Student: Which surface of the target does this nanobody cover? The target is Cmr5, a protein associated with the CRISPR type III-B/RAMP module of Caldicoprobacter faecalis.

Target sequence: MYSSLESIINDVAFKIVERGVLADKGEIDNFLGVLSGDGVYAMWVYAKSKGKDEKLMNELKPVLQRIVPDKFRDGNDYESFFKEIAEDLPTLLFVKDILERILTYARYHAKAMEGSR

Starting nanobody sequence: QVKLEESGGGLVQAGGSLRLSCAASERTFSTYYMAWFRQAPGAEREFVAVINQDGTRTYYADSVKGRFTISRDNAKVTVYLQMNNLKREDTAVYFCAVIVIIETGDGFRLKYYWGQGTQVTVSS

This is the structural model for those sequences.
């Protein structure tokens, strides 16, 4: 059961790097730092400040649709989504944990693609 | 299926302490999160605390921060709530929850398993 979730996480992480949504390991580290230190909503706002909110959310949609299908709806009202999950702290923790795994794996993929040790 | 047994509730004076325990009946039960909720008479059940799988992350309701501590023992599939400096407002039935990830036809969900509850009464 966890293995199929891990597969989806790896696929999304790979696509974030392959499609250039986050440019390099440094940018991924910045996003991961905001997510880990300030939370999910803060990471969304940070993405907006960098003009990357739409591209990032497009890659995250398949995961979010799978882990919060009853709260993640069609449309672009991501602010309402993040506020809604914040009212259910176990769900918020689950989303944060999954997004942290995605960014962590994306960092590994970005490092491997640089061809440096 | 999964049975949860809370213990440690009772009557305590304001300012006192209690430690709640909740154990799952199956030792091989896989858990992702463990949590405590409470329900006062005439109120909706409210969140108290949650702890992640390896115990490295905890979240608390604002009303209990600094006074309550959640912890877990994964070998025993047991969650604890240490409640210090208890107030009359803490009087409630306390429910433990074990939260697992399940795969459904449309994705992954958090599935809650609830205990029967244990009464905590804080007197003057």
């Amino acid at each position: 059961m966890y293995s199929s979730l891990e597969s989806i996480i790896n696929d999304v992480a790979f696509k974030i790097v392959e499609r250039g949504v986050l440019a390099d390991k440094g940018e991924i580290d910045n996003f991961l730092g905001v997510l880990s230190g300030d939370g999910v909503y803060a990471m969304w706002v940070y993405a907006k400040s960098k003009g990357k909110d739409e591209k990032l959310m497009n890659e995250l949609k398949p995961v979010l649709q799978r882990i919060v299908p009853d709260k993640f709806r069609d449309g672009n009202d991501y602010e309402s989504f993040f506020k809604e999950i914040a009212e259910d702290l176990p769900t918020l923790l689950f989303v944060k944990d999954i997004l942290e795994r995605i960014l962590t794996y994306a960092r590994y993929h970005a490092k491997a693609m640089e061809g440096s040790r | 299926q999964v049975k949860l047994e809370e213990s440690g509730g009772g009557l305590v004076q304001a300012g006192g302490s209690l430690r709640l325990s909740c154990a799952a009946s199956e030792r091989t039960f896989s858990t992702y999160y463990m949590a405590w909720f409470r329900q006062a008479p005439g109120a909706e059940r409210e969140f108290v605390a949650v702890i992640n799988q390896d115990g490295t992350r905890t979240y608390y309701a604002d009303s209990v921060k600094g006074r309550f501590t959640i912890s877990r023992d994964n070998a025993k599939v047991t969650v604890y709530l240490q409640m210090n400096n208890l107030k009359r407002e803490d009087t409630a039935v306390y429910f433990c929850a074990v939260i697992v990830i399940i795969e459904t036809g449309d994705g992954f969900r958090l599935k809650y398993y609830w205990g029967q509850g244990t009464q905590v009464t804080v007197s003057s």

Tutor: It covers a mostly helical surface, where the target's nonpolar Leu89, Pro90, Leu93 and Phe94 lie beside charged Lys96, Asp97 and Glu100. The binder's CDR3 loop also reaches target Leu5, Arg66 and Ile67. Numbering runs sequentially along each chain, without an antibody scheme. The structures and changes in binding are all computed, not measured.

Student: Does the Arg57Lys design outperform the starting nanobody at binding?

Tutor: No, they are predicted to perform alike. In CDR2, Arg57 rests against target Leu93 and forms salt bridges with Asp97 and Glu100, but sits near the target's similarly positive Lys96. Lysine loses the Leu93 contact and keeps both bridges, which may explain the tie. The start remains the running best.

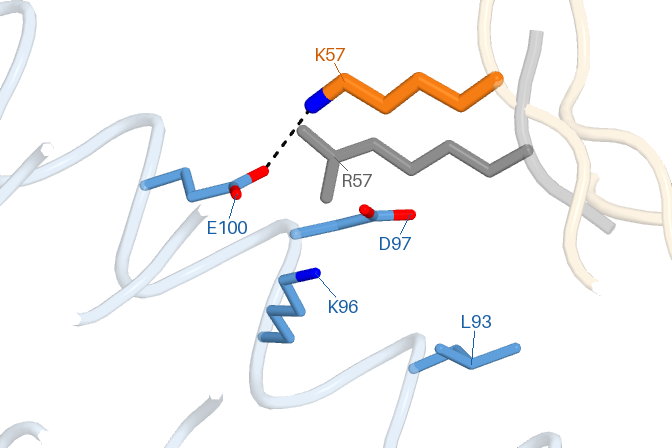
Arg57Lys is shown with the old side chain in gray, the new in orange, and target Leu93, Lys96, Asp97 and Glu100 in blue. Dashes in these pictures mark polar contacts in a single prediction; the text counts only contacts that most of the models share.

Student: Do Tyr32Lys, Tyr33Thr and Ile101Val together make it a weaker binder?

Tutor: Yes, far weaker in the prediction, so they are dropped. All three original residues touch target Phe94, and Tyr33 in CDR1 also hydrogen-bonds to target Asp97 and the backbone of Leu93 and Phe94. Losing that large ring is a plausible cause, but the variant cannot be placed reliably on the target, and no replacement can be singled out.

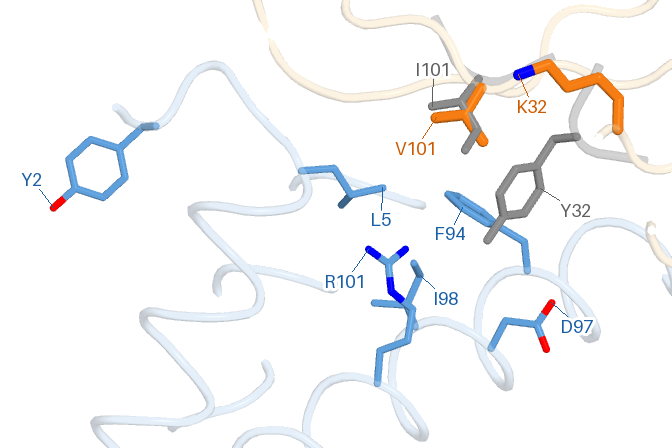
Ile101Val and Tyr32Lys are shown with target residues including Tyr2, Phe94 and Asp97.

Student: Does the Ile101Leu design hold on to the target more tightly?

Tutor: Seemingly not; its modelled grip stays similar. Ile101, in CDR3, lies against target Tyr2 and Phe94. Leucine keeps only the Phe94 contact, apparently an adequate substitute of the same size and nonpolar character. Isoleucine stays.

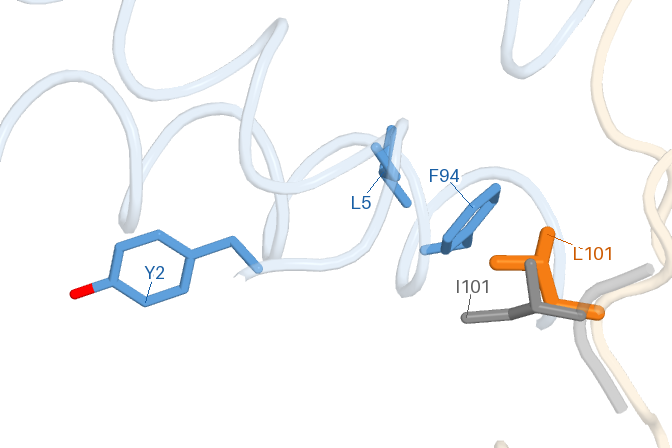
Ile101Leu is shown with target Tyr2, Leu5 and Phe94.

Student: Is Tyr59Phe an improvement or a regression in binding?

Tutor: Neither; it is predicted to perform on par, and tyrosine stays. Without its hydroxyl, this CDR2 ring trades contact with target Leu93 for Leu89 and Leu92. Either ring seems to find suitable company among these leucines.

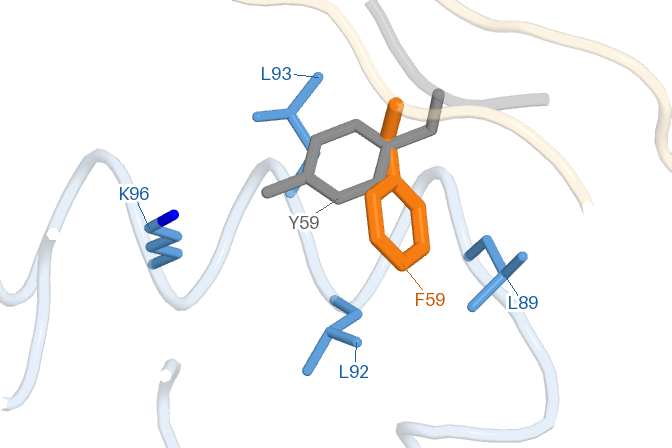
Tyr59Phe is shown with target Leu89, Leu92, Leu93 and Lys96.

Student: Does Ile101Pro outperform the running best?

Tutor: Yes, it is predicted to bind better, and it becomes the running best. Proline touches target Tyr2 and Phe94, as isoleucine does. Elsewhere, binder Leu110 gains contact with target Thr91, while binder Phe108 leaves target Ile67, and the salt bridges from binder Arg57 to target Asp97 and binder Arg109 to target Asp70 disappear. These contacts hardly explain a gain. Proline restricts the backbone, so it may steady CDR3 in a useful shape.

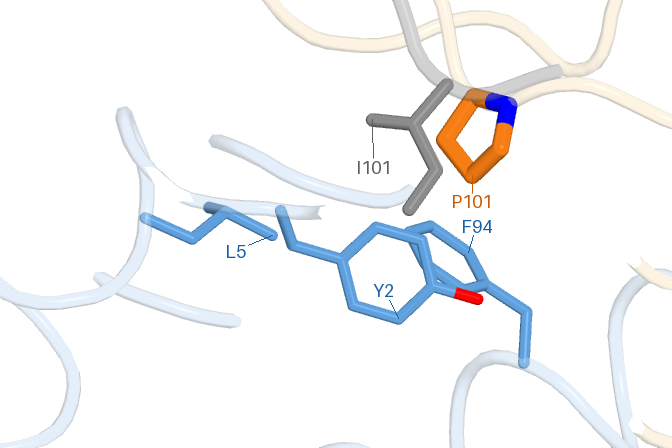
Ile101Pro is shown with target Tyr2, Leu5 and Phe94.

Student: Does Tyr112Pro weaken binding?

Tutor: Yes, predicted binding is far weaker, so tyrosine stays. In the running best, Tyr112 only grazes target Asp88 and Pro90, yet the variant has no dependable bound arrangement. Such light contacts don't account for that. Proline, which lacks a backbone NH, may disrupt the base of CDR3.

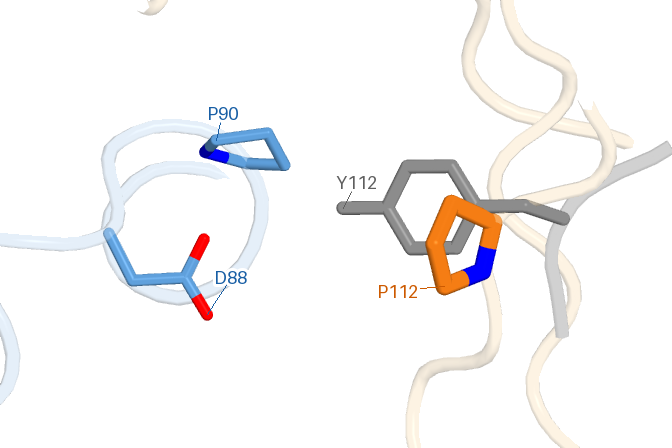
Tyr112Pro is shown with target Asp88 and Pro90.

Student: Does the Phe108Tyr design hold on more tightly?

Tutor: Seemingly not; its computed grip is similar, and it is set aside. Both rings at this CDR3 position lie against target Leu5 and Arg66, with a backbone-to-backbone hydrogen bond to Arg66. Tyrosine also reaches target Ile67, without evident benefit.

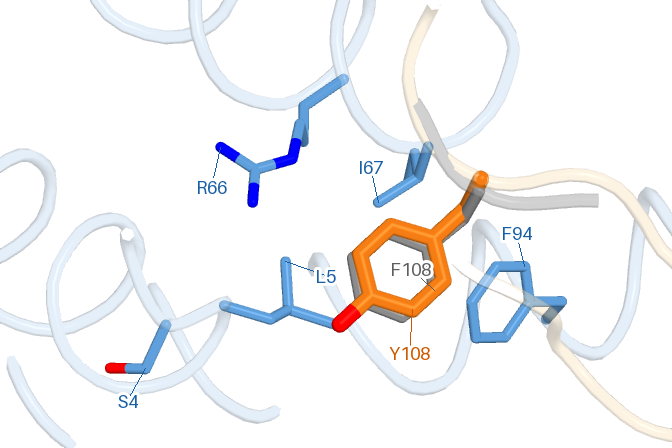
Phe108Tyr is shown with target Ser4, Leu5, Arg66, Ile67 and Phe94.

Student: Is Asp106Pro an improvement or a regression?

Tutor: A predicted regression, so it is discarded. Asp106 in CDR3 brushes target Gln65 and Pro69, whereas proline brushes Arg66. Those faint contacts explain little; proline may constrain this part of the loop unfavorably, or the lost negative charge may matter.

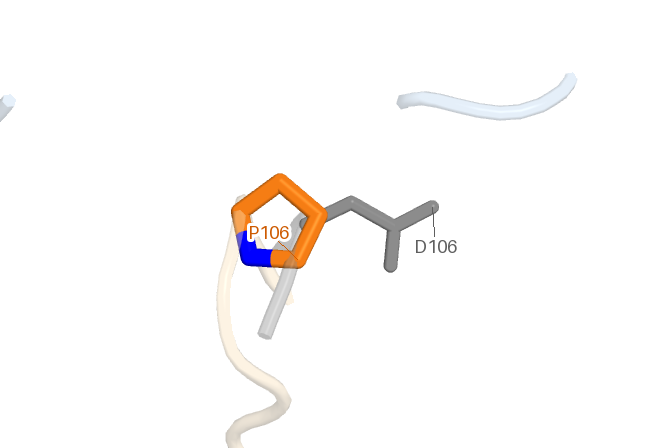
Asp106Pro is shown, with no target residue near enough to draw.

Student: Does Thr104Ile outperform the running best?

Tutor: No, they are expected to bind alike, and threonine stays. Neither residue has a consistent target contact at this CDR3 position, so the added nonpolar surface probably has nothing to bury itself against.

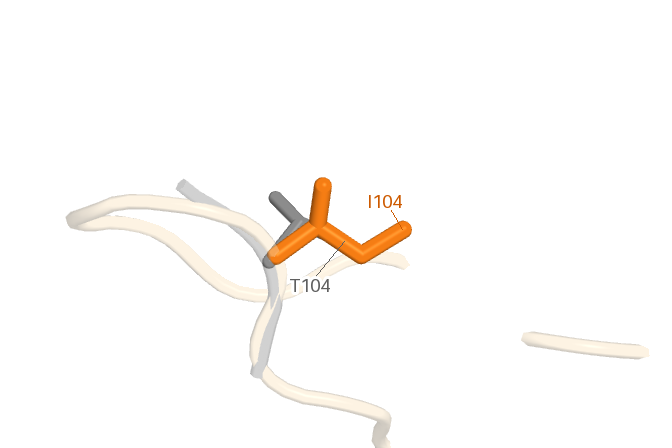
Thr104Ile is shown, with no target residue within drawing range.

Student: Do Tyr32Asn, Tyr33His and Tyr112Leu make it a weaker binder?

Tutor: Yes, much weaker by prediction, and none is kept. In the running best, Tyr32 has no stable target contact and Tyr112 only glancing ones, while Tyr33 covers target Leu93 and Phe94 and hydrogen-bonds to Asp97. The smaller histidine may fail at that double job. However, the variant yields no trustworthy complex, and the other replacements could contribute.

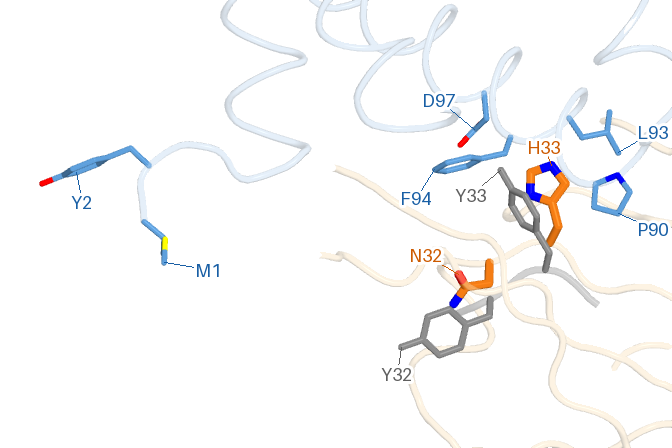
Tyr33His and Tyr32Asn are shown with target residues including Leu93, Phe94 and Asp97.

Student: Does the design with Tyr32Lys, Asp106Glu and Phe108Tyr hold on more tightly?

Tutor: Seemingly yes; predicted binding improves, and all three enter the running best. Position 32 still lacks a consistent contact, and Glu106 merely skims target Pro69. Tyr108 keeps phenylalanine's contacts and adds target Ile67 and Phe94, while binder Glu103 loses its hydrogen bond to target Ser4. The broader ring contact is tempting to credit, but Phe108Tyr alone gives a tie, so the gain belongs to the combination.

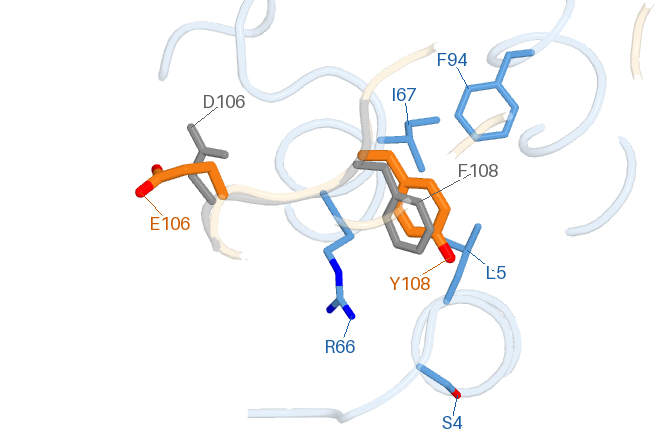
Phe108Tyr and Asp106Glu are shown with target Ser4, Leu5, Arg66, Ile67 and Phe94.

Student: Is Val50Trp an improvement or a regression?

Tutor: A regression in computed binding, so valine stays. Val50 in CDR2 fits against target Pro90 and Leu93; tryptophan touches only Leu93. Binder Phe47 also loses target Pro90 and gains Leu93, while binder Asn52 and Arg57 lose Leu93, with Arg57 settling against target Glu100. The bulky ring probably crowds its neighbors out of position.

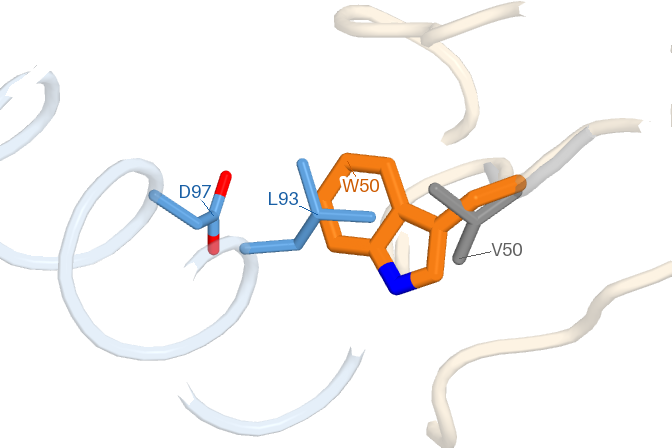
Val50Trp is shown with target Leu93 and Asp97, the old binder superimposed on the new pose.

Student: Do Val50Ile, Ile99Val and Leu110Gln together outperform the running best?

Tutor: No, they are predicted to underperform by a wide margin and are dropped. Each keeps its target partners: Pro90 and Leu93 for position 50, Pro90 for 99, and Pro90, Thr91 and Phe94 for 110. However, binder Tyr33, Phe47 and Asn52 lose contact with target Phe94, Pro90 and Leu93, respectively. Polar glutamine may suit this nonpolar patch poorly, or the size changes may disturb the fit; their effects cannot be separated.

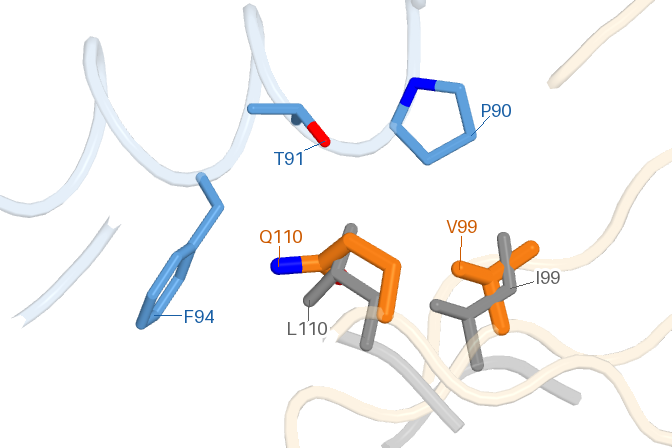
Leu110Gln and Ile99Val are shown with target Pro90, Thr91 and Phe94.

Student: Does Tyr108Asn make it a weaker binder?

Tutor: Yes, weaker in the prediction, so tyrosine stays. Asparagine retains target Leu5, Arg66 and Ile67 and the backbone hydrogen bond, but loses Phe94. It adds a hydrogen bond to Arg66, and binder Arg57 gains one to the backbone of target Ser36. These apparently cannot make up for an aromatic ring's broad surface.

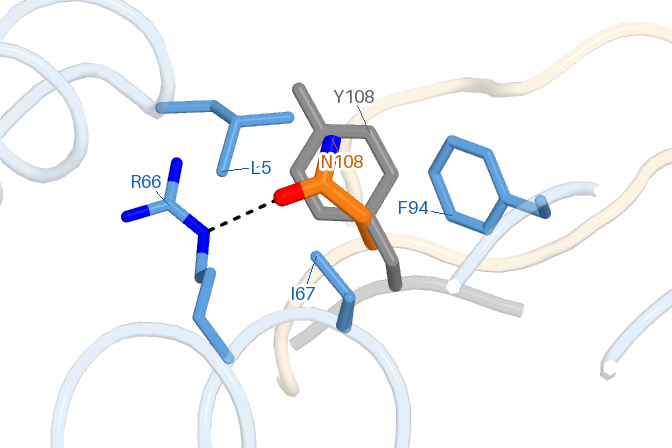
Tyr108Asn is shown with target Leu5, Arg66, Ile67 and Phe94.

Student: Does the Arg57Ser design hold on more tightly?

Tutor: Seemingly yes; its predicted grip is far tighter, making it the running best. Arginine's contact with target Leu93 and salt bridge to Glu100 go, but so does its positive charge near target Lys96. Serine hydrogen-bonds to that lysine instead, and binder Asn52 gains a hydrogen bond to target Asp97. Relief of repulsion or crowding is a reasonable inference, since lysine, also long and positive, brings no gain here.

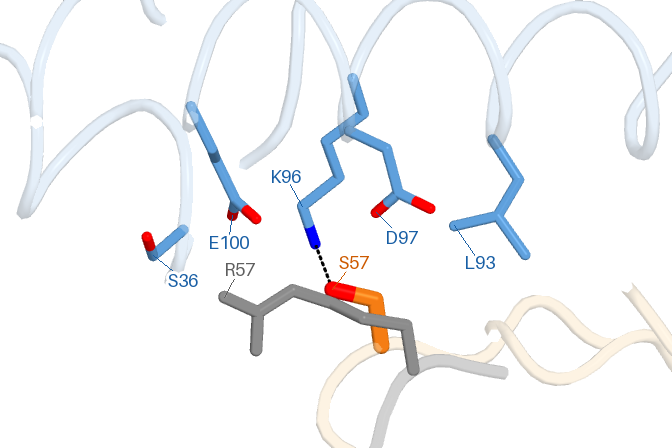
Arg57Ser is shown with target Ser36, Leu93, Lys96, Asp97 and Glu100.

Student: Which design is best overall?

Tutor: This one, carrying Tyr32Lys, Arg57Ser, Ile101Pro, Asp106Glu and Phe108Tyr. It is predicted to bind far better than the start, and its interface is modelled with confidence.

Final sequence: QVKLEESGGGLVQAGGSLRLSCAASERTFSTKYMAWFRQAPGAEREFVAVINQDGTSTYYADSVKGRFTISRDNAKVTVYLQMNNLKREDTAVYFCAVIVPIETGEGYRLKYYWGQGTQVTVSS

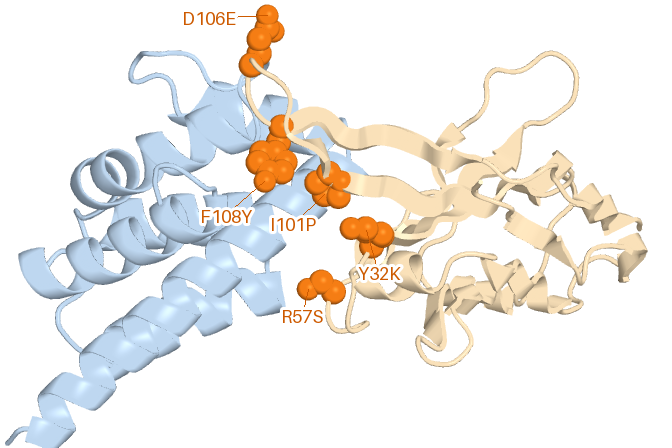
The whole final complex is shown with the target pale blue, the binder pale orange, and side chains that differ from the start as orange spheres.

Student: What does this target want from a binder?

Tutor: The predictions favor closely fitted nonpolar cover over target Leu89, Pro90, Leu93 and Phe94, supplied by binder Tyr33, Phe47, Val50, Tyr59, Ile99 and Leu110. In CDR3 they favor proline at 101 and an aromatic ring at 108, whose backbone pairs with target Arg66, while binder Glu103 forms a salt bridge with that arginine. At the charged edge they favor small, neutral hydrogen-bonding residues: binder Ser57 for target Lys96, and binder Asn52 joining Tyr33 at target Asp97.

They argue against a long positive side chain at binder position 57, tryptophan at 50, asparagine at 108, and proline at 106 or 112. Replacing Tyr33 or making Leu110 polar also looks risky, though that evidence comes only from combined replacements.